# Shaping a nanobody interface against RelE

Target, the bacterial mRNA interferase RelE: MRYEVEFLETALKEWKALDANTREHFRKKLKERCENPRVPSAKLHGAKDRYKIKLRSAGYRLVYEVEDGRLVVLVIAIGRRDRLEVYAKAARR

Starting nanobody: QVQLQESGGGLVQAGGSLRLSCAASGFTLSEYVTGWYRQAPGKEREFVAAIQDVFIKFYADSVKGRFTISRDNAKNTVYLQMNSLKPEDTAVYYCAAARPRNGNPPDYWGQGTQVTVSS

Predicted complex (target, then binder):
């Protein structure tokens, strides 16, 4: 069974602003998460069913929410190394 | 040689549903970002939905939750399932395909199919 990826409009703008290599790395990670989206080590506390993906050297973070009713991994926010910025953005979305 | 052919348009009552299809020939849809745009009389053509790979989907805010895009790679066809239709959805719907380099303007367009939603 597979989840599909969707984006909030603000997250889509952030996705389009990434360079192609960074988008490809996130695409591969999102493909993995669509097969098993709940990764305990990546879970964000204080938010219902939200998780993070970190890219190794680039310092980018991606926050997504799992929506079982629609089988969707919903991308909430993408941001650079400032972890507080991406998580603060996600909390307001 | 390259062709996108839409079908499935028509007249439907508000609250109703339609399913649009777009069959491609001359190229492989799965290698492109493919999707739908629409244009109402007197308005600019606007983005509706797109699909990249089998699992990444994009929607305009105005259709999110009501429309679902999908693709059948074996039939080289992209679909738009339109539910809970409103008179504001009345437009000519165009199938489009773009090279995946950075989601730029579409390289190929269909001829369009009319969708009319009556109140």
């Amino acid at each position: 069974m597979r989840y599909e990826v969707e984006f909030l409009e603000t997250a889509l703008k952030e996705w389009k602003a990434l360079d192609a290599n960074t988008r490809e790395h996130f695409r591969k990670k999102l493909k993995e998460r669509c097969e098993n989206p709940r990764v305990p080590s990546a879970k964000l506390h204080g938010a219902k069913d939200r998780y993070k993906i970190k890219l190794r050297s680039a310092g980018y973070r991606l926050v997504y929410e799992v929506e079982d009713g629609r089988l969707v991994v919903l991308v909430i926010a993408i941001g650079r190394r400032d972890r507080l910025e991406v998580y603060a953005k996600a909390a307001r979305r | 040689q390259v062709q996108l052919q839409e079908s499935g348009g028509g007249l439907v009552q508000a609250g109703g549903s339609l399913r649009l299809s777009c069959a491609a020939s001359g190229f492989t849809l799965s290698e492109y970002v493919t999707g739908w745009y629409r244009q109402a009389p007197g308005k600019e053509r606007e983005f509706v939905a797109a699909i990249q790979d089998v699992f990444i989907k994009f929607y305009a805010d105005s259709v999110k939750g009501r429309f679902t895009i999908s693709r059948d790679n074996a039939k080289n066809t992209v679909y738009l399932q339109m539910n809970s239709l409103k008179p504001e959805d009345t437009a000519v719907y165009y199938c489009a395909a773009a090279r995946p380099r950075n989601g730029n303007p579409p390289d190929y367009w269909g001829q369009g199919t009319q969708v009319t939603v009556s109140s």

The site on RelE includes a strand from Glu4 to Phe7 and a helical surface, where Leu12, Trp15, Ala20, Leu30 and Cys34 lie among the basic Lys16, Arg23, Arg27 and Lys31. Numbering is sequential along each chain, without an antibody scheme.

Every structure here, and every gain, loss or tie, is a computational estimate rather than a measurement. Each step swaps residues in the working design, the best nanobody so far.

## G103I

Binder Gly103 sits in CDR3, with unknown contacts because the starting nanobody cannot be placed reliably. After the swap, predicted affinity increases greatly.

Ile103 lies against target Lys16 and Arg23, probably using their long aliphatic stems as a hydrophobic surface. This variant becomes the working design.

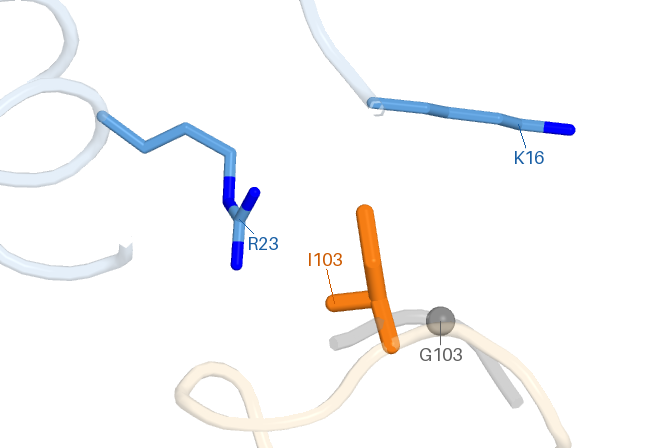
G103I beside target Lys16 and Arg23, with the old residue gray, the new orange and the target's residues blue. The close-ups each come from a single predicted structure, whose polar contacts are dashed; only those that persist from model to model count as bonds in the text.

## I103E

Glutamate replaces the isoleucine resting on target Lys16 and Arg23. Modelled binding declines sharply.

Glu103 touches Arg23 and forms a salt bridge with it, but binder Arg101 loses its packing against target Ala20. The charge pair apparently cannot replace nonpolar bulk, and Ile103 stays.

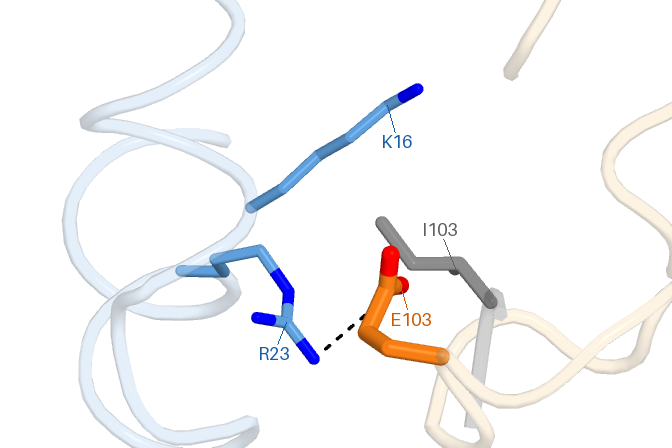
I103E with target Lys16 and Arg23.

## Y59H

Binder Tyr59, in CDR2, leans on target Glu6. Against the working design, histidine is predicted to be weaker.

His59 only grazes target Phe7, suggesting that the smaller ring cannot reproduce the packing on Glu6. Tyr59 is kept.

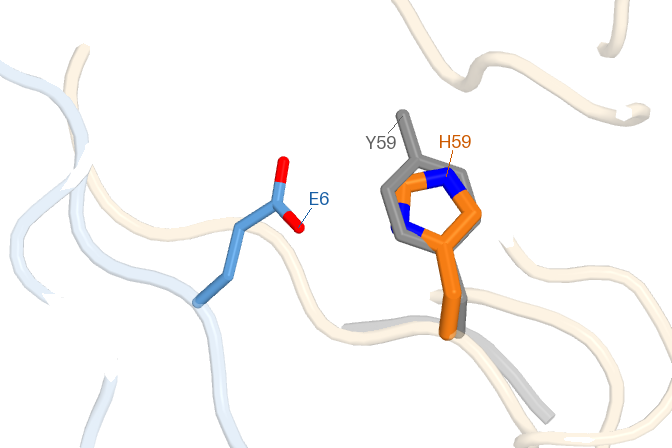
Y59H with target Glu6.

## Q52I, F58Y and P100E

In CDR2, Gln52 brushes target Arg27, while Phe58 nestles against target Phe7, Leu12 and Trp15. Pro100 of CDR3 just reaches target Arg23. Together the swaps seem to diminish predicted affinity greatly.

The variant has no dependable pose, so contacts cannot explain the loss. All three are dropped.

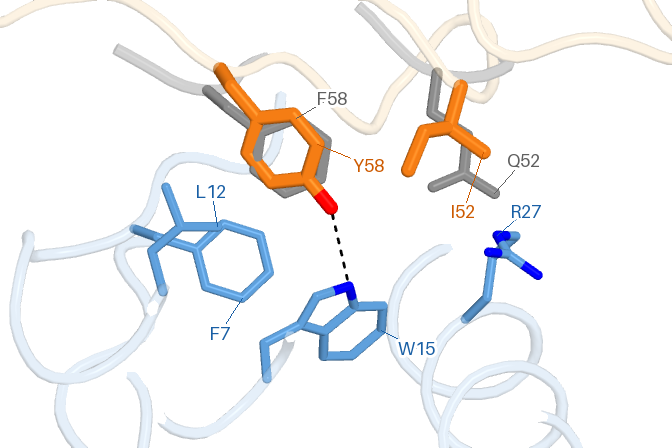
F58Y and Q52I with target Phe7, Leu12, Trp15 and Arg27.

## K57F

Lys57 of CDR2 packs against target Glu4, forms a salt bridge with it, and shares a backbone hydrogen bond with target Val5. With phenylalanine, the computed call is improved binding.

Phe57 keeps the packing and backbone bond. Covering the strand with a nonpolar ring may be worth more than the salt bridge. It joins the working design.

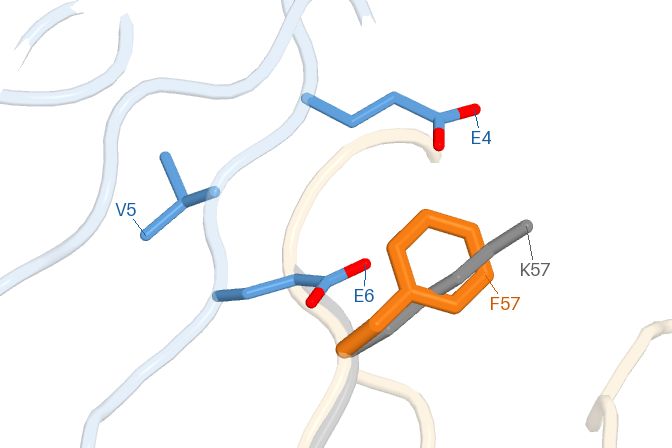
K57F with target Glu4, Val5 and Glu6.

## F57L, R101K and I103V

Binder Phe57 contacts target Glu4 and Val5. In CDR3, Arg101 rests on target Ala20 and hydrogen-bonds to Asn21, while Ile103 meets target Lys16 and Arg23. Following these swaps, predicted affinity decreases steeply.

No reliable pose emerges, and no single swap can be blamed. Conservative changes can be costly in combination, and none is retained.

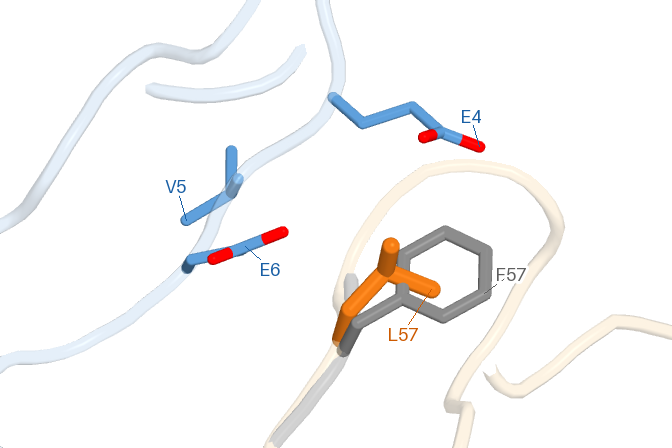
F57L with target Glu4, Val5 and Glu6.

## D53E, F57R and F58V

Asp53 of CDR2 forms a salt bridge with target Arg27. Binder Phe57 lies along the target strand, and Phe58 covers the target's Phe7, Leu12 and Trp15. When the swaps are introduced, modelled binding declines severely.

The nanobody cannot be placed with confidence, leaving the cause unresolved. The working design stands.

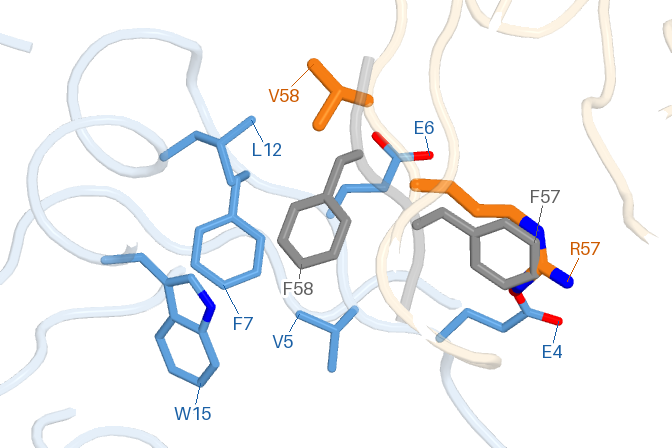
F57R and F58V with target Glu4 through Phe7, Leu12 and Trp15.

## I103L

Binder Ile103 spans target Lys16 and Arg23. Compared with the working design, leucine is predicted to be about equivalent.

Leu103 packs against Arg23 alone, so a sizeable aliphatic group there may matter more than reaching Lys16. Ile103 remains.

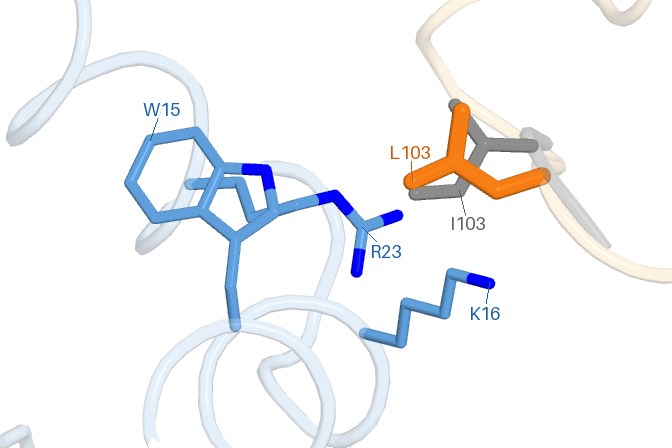
I103L with target Trp15, Lys16 and Arg23.

## F57H

Binder Phe57 covers target Glu4 and pairs with the Val5 backbone. Histidine seems to diminish computed affinity.

His57 preserves these contacts and adds a hydrogen bond to Glu4. As with lysine, the polar interaction may not repay the cost of shedding water. Phe57 stays.

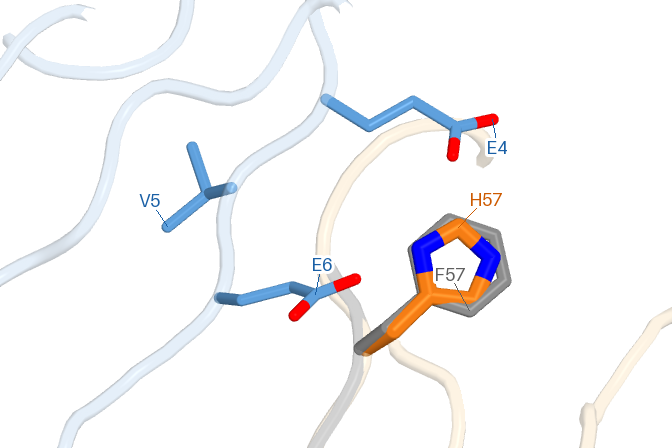
F57H with target Glu4, Val5 and Glu6.

## F58Y, R101K and I103V

Binder Phe58 touches target Phe7, Leu12 and Trp15, Arg101 meets target Ala20 and Asn21, and Ile103 meets target Lys16 and Arg23. The prediction is greatly weakened binding.

Tyr58 keeps its packing and hydrogen-bonds to Trp15, but Lys101 only skims Ala20 and Arg23, and Val103 makes no lasting contact. A backbone hydrogen bond between binder Asp61 and target Glu9 also disappears. A loosened CDR3 could be responsible, though the swaps cannot be separated. None is kept.

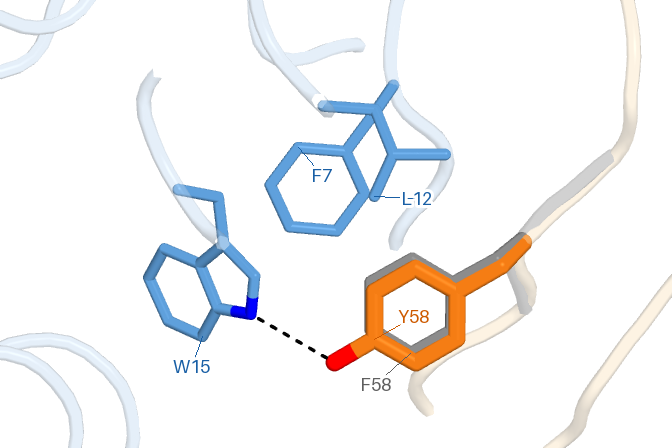
F58Y with target Phe7, Leu12 and Trp15.

## D53T

Binder Asp53 pairs with target Arg27. With threonine in its place, predicted affinity decreases drastically.

No trustworthy pose remains. Neutral threonine cannot form the salt bridge, which suggests that this charge pair helps anchor CDR2. Asp53 is retained.

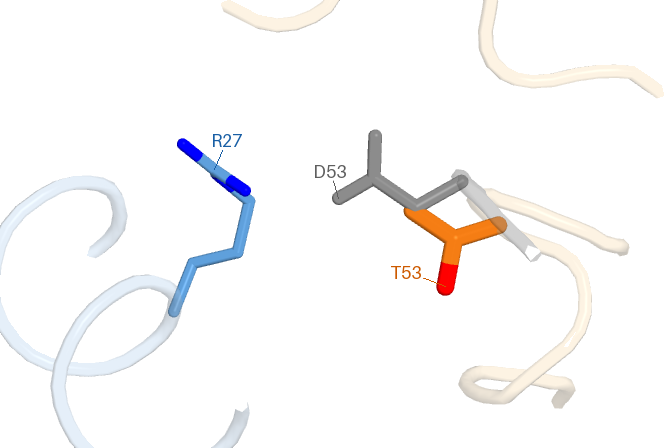
D53T laid onto the earlier design's pose, with target Arg27.

## E31N, V54D and P105R

Glu31 in CDR1, Val54 in CDR2 and Pro105 in CDR3 all lack persistent contact with RelE. When they are swapped together, modelled binding improves.

The new residues make no steady contact either, but binder Asn104 gains a hydrogen bond to the backbone of target Lys16. The effect may be indirect, through loop shape or charge, and cannot be assigned to one swap. All three carry forward.

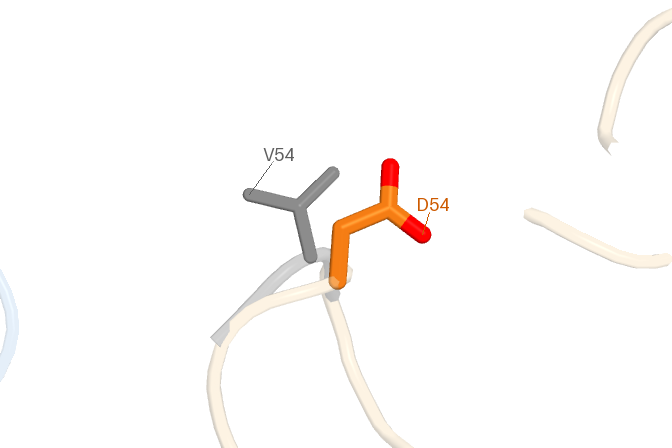
V54D, with no target residue near enough to draw.

## F57S, F58R and N104D

Binder Phe57 and Phe58 cover the target's strand and its hydrophobic patch around Leu12, while Asn104 bonds to the target Lys16 backbone. These swaps seem to diminish predicted affinity heavily.

There is no reliable pose to inspect. Losing both nonpolar rings is a plausible but unproven cause, and the set is discarded.

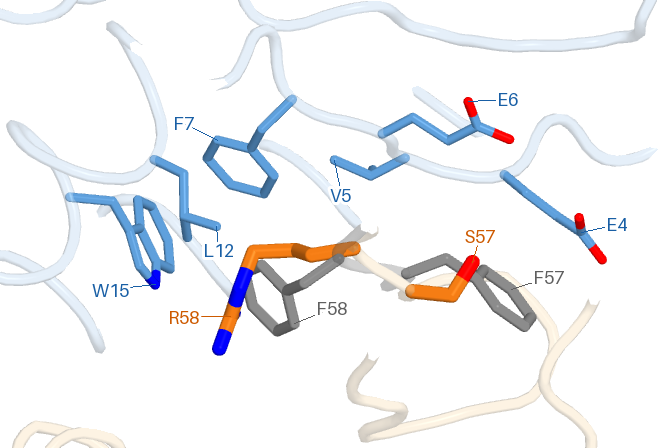
F58R and F57S laid onto the earlier design's pose, with target Glu4 through Phe7, Leu12 and Trp15.

## F58I

Binder Phe58 sits against target Phe7, Leu12 and Trp15. With isoleucine, computed binding is essentially unchanged.

Ile58 holds Phe7 and Leu12 but misses Trp15, and binder Phe55 loses touch with target Cys34. Hydrophobic bulk appears sufficient here without an aromatic ring. The working design keeps Phe58.

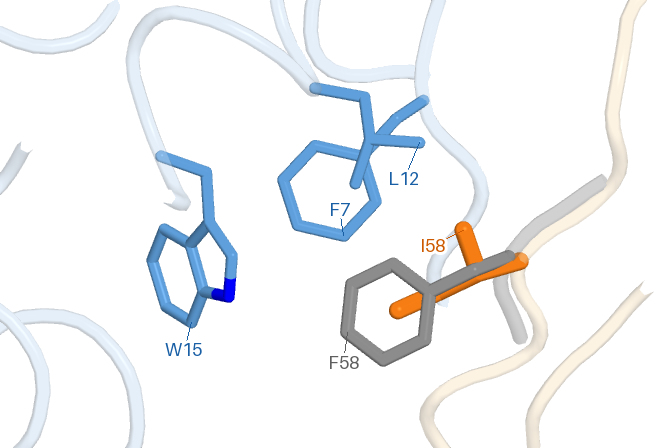
F58I with target Phe7, Leu12 and Trp15.

## F55N, R101D and I103P

Phe55 of CDR2 bonds backbone to backbone with target Val5 and packs among Val5, Leu30, Lys31 and Cys34. Binder Arg101 contacts target Ala20 and Asn21, and Ile103 contacts target Lys16 and Arg23. Against the working design, this variant is predicted to be far weaker.

Asn55 keeps the backbone bond, touches target Glu4 and hydrogen-bonds to the target Tyr3 backbone, but leaves the hydrophobic cluster. Asp101 scarcely reaches Ala20 and Arg23, and Pro103 retains only Arg23. Lost packing in both loops probably contributes, and none carries forward.

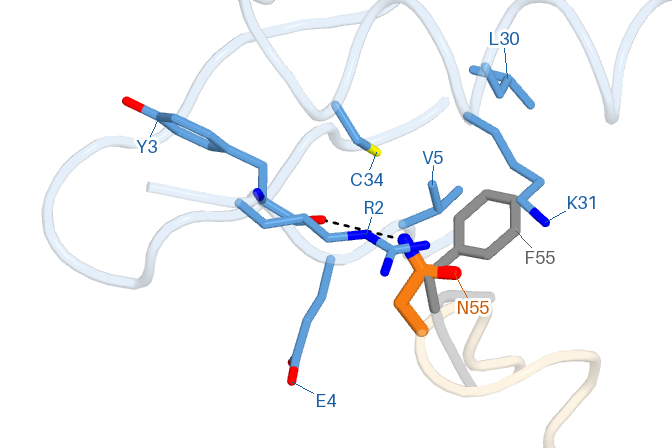
F55N with target Arg2 through Val5, Leu30, Lys31 and Cys34.

## F58H, I103V and N104D

Binder Phe58 covers target Phe7, Leu12 and Trp15, Ile103 rests on target Lys16 and Arg23, and Asn104 bonds to that lysine's backbone. Following the swaps, expected affinity decreases greatly.

Without a credible pose, the contacts offer no explanation. The working design is unchanged.

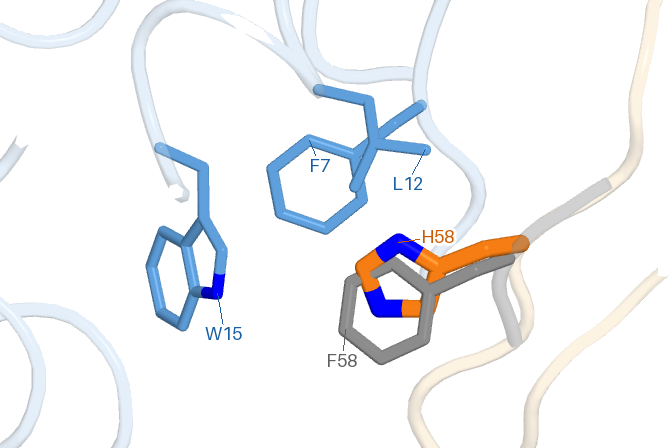
F58H with target Phe7, Leu12 and Trp15.

## The resulting design and what RelE favors

The best design carries E31N, V54D, K57F, G103I and P105R. It has a confidently modelled interface and is predicted to bind far better than the start.

Its sequence: QVQLQESGGGLVQAGGSLRLSCAASGFTLSNYVTGWYRQAPGKEREFVAAIQDDFIFFYADSVKGRFTISRDNAKNTVYLQMNSLKPEDTAVYYCAAARPRNINRPDYWGQGTQVTVSS

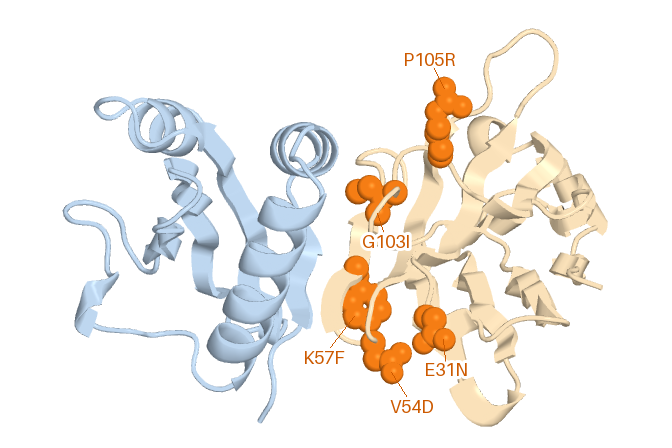
The final complex, with RelE pale blue, the nanobody pale orange and side chains that differ from the start as orange spheres.

The predictions favor a largely hydrophobic CDR2 whose backbone pairs with target Val5. Binder position 57 prefers phenylalanine to lysine or histidine, 58 accepts phenylalanine or isoleucine, and 59 prefers tyrosine to histidine. Aspartate is favored at 53, opposite target Arg27. Binder Phe55, Ile56 and framework Phe47 add packing, though none is tested alone.

In CDR3, the predictions favor isoleucine or leucine at 103, against target Arg23. Binder Arg101 and Asn104 supply nearby hydrogen bonds whose individual worth is unresolved.

The changes to avoid, on these predictions, are glycine or glutamate at 103, removing the charge at 53, and trading nonpolar packing for polar groups, even when they offer a new hydrogen bond or salt bridge.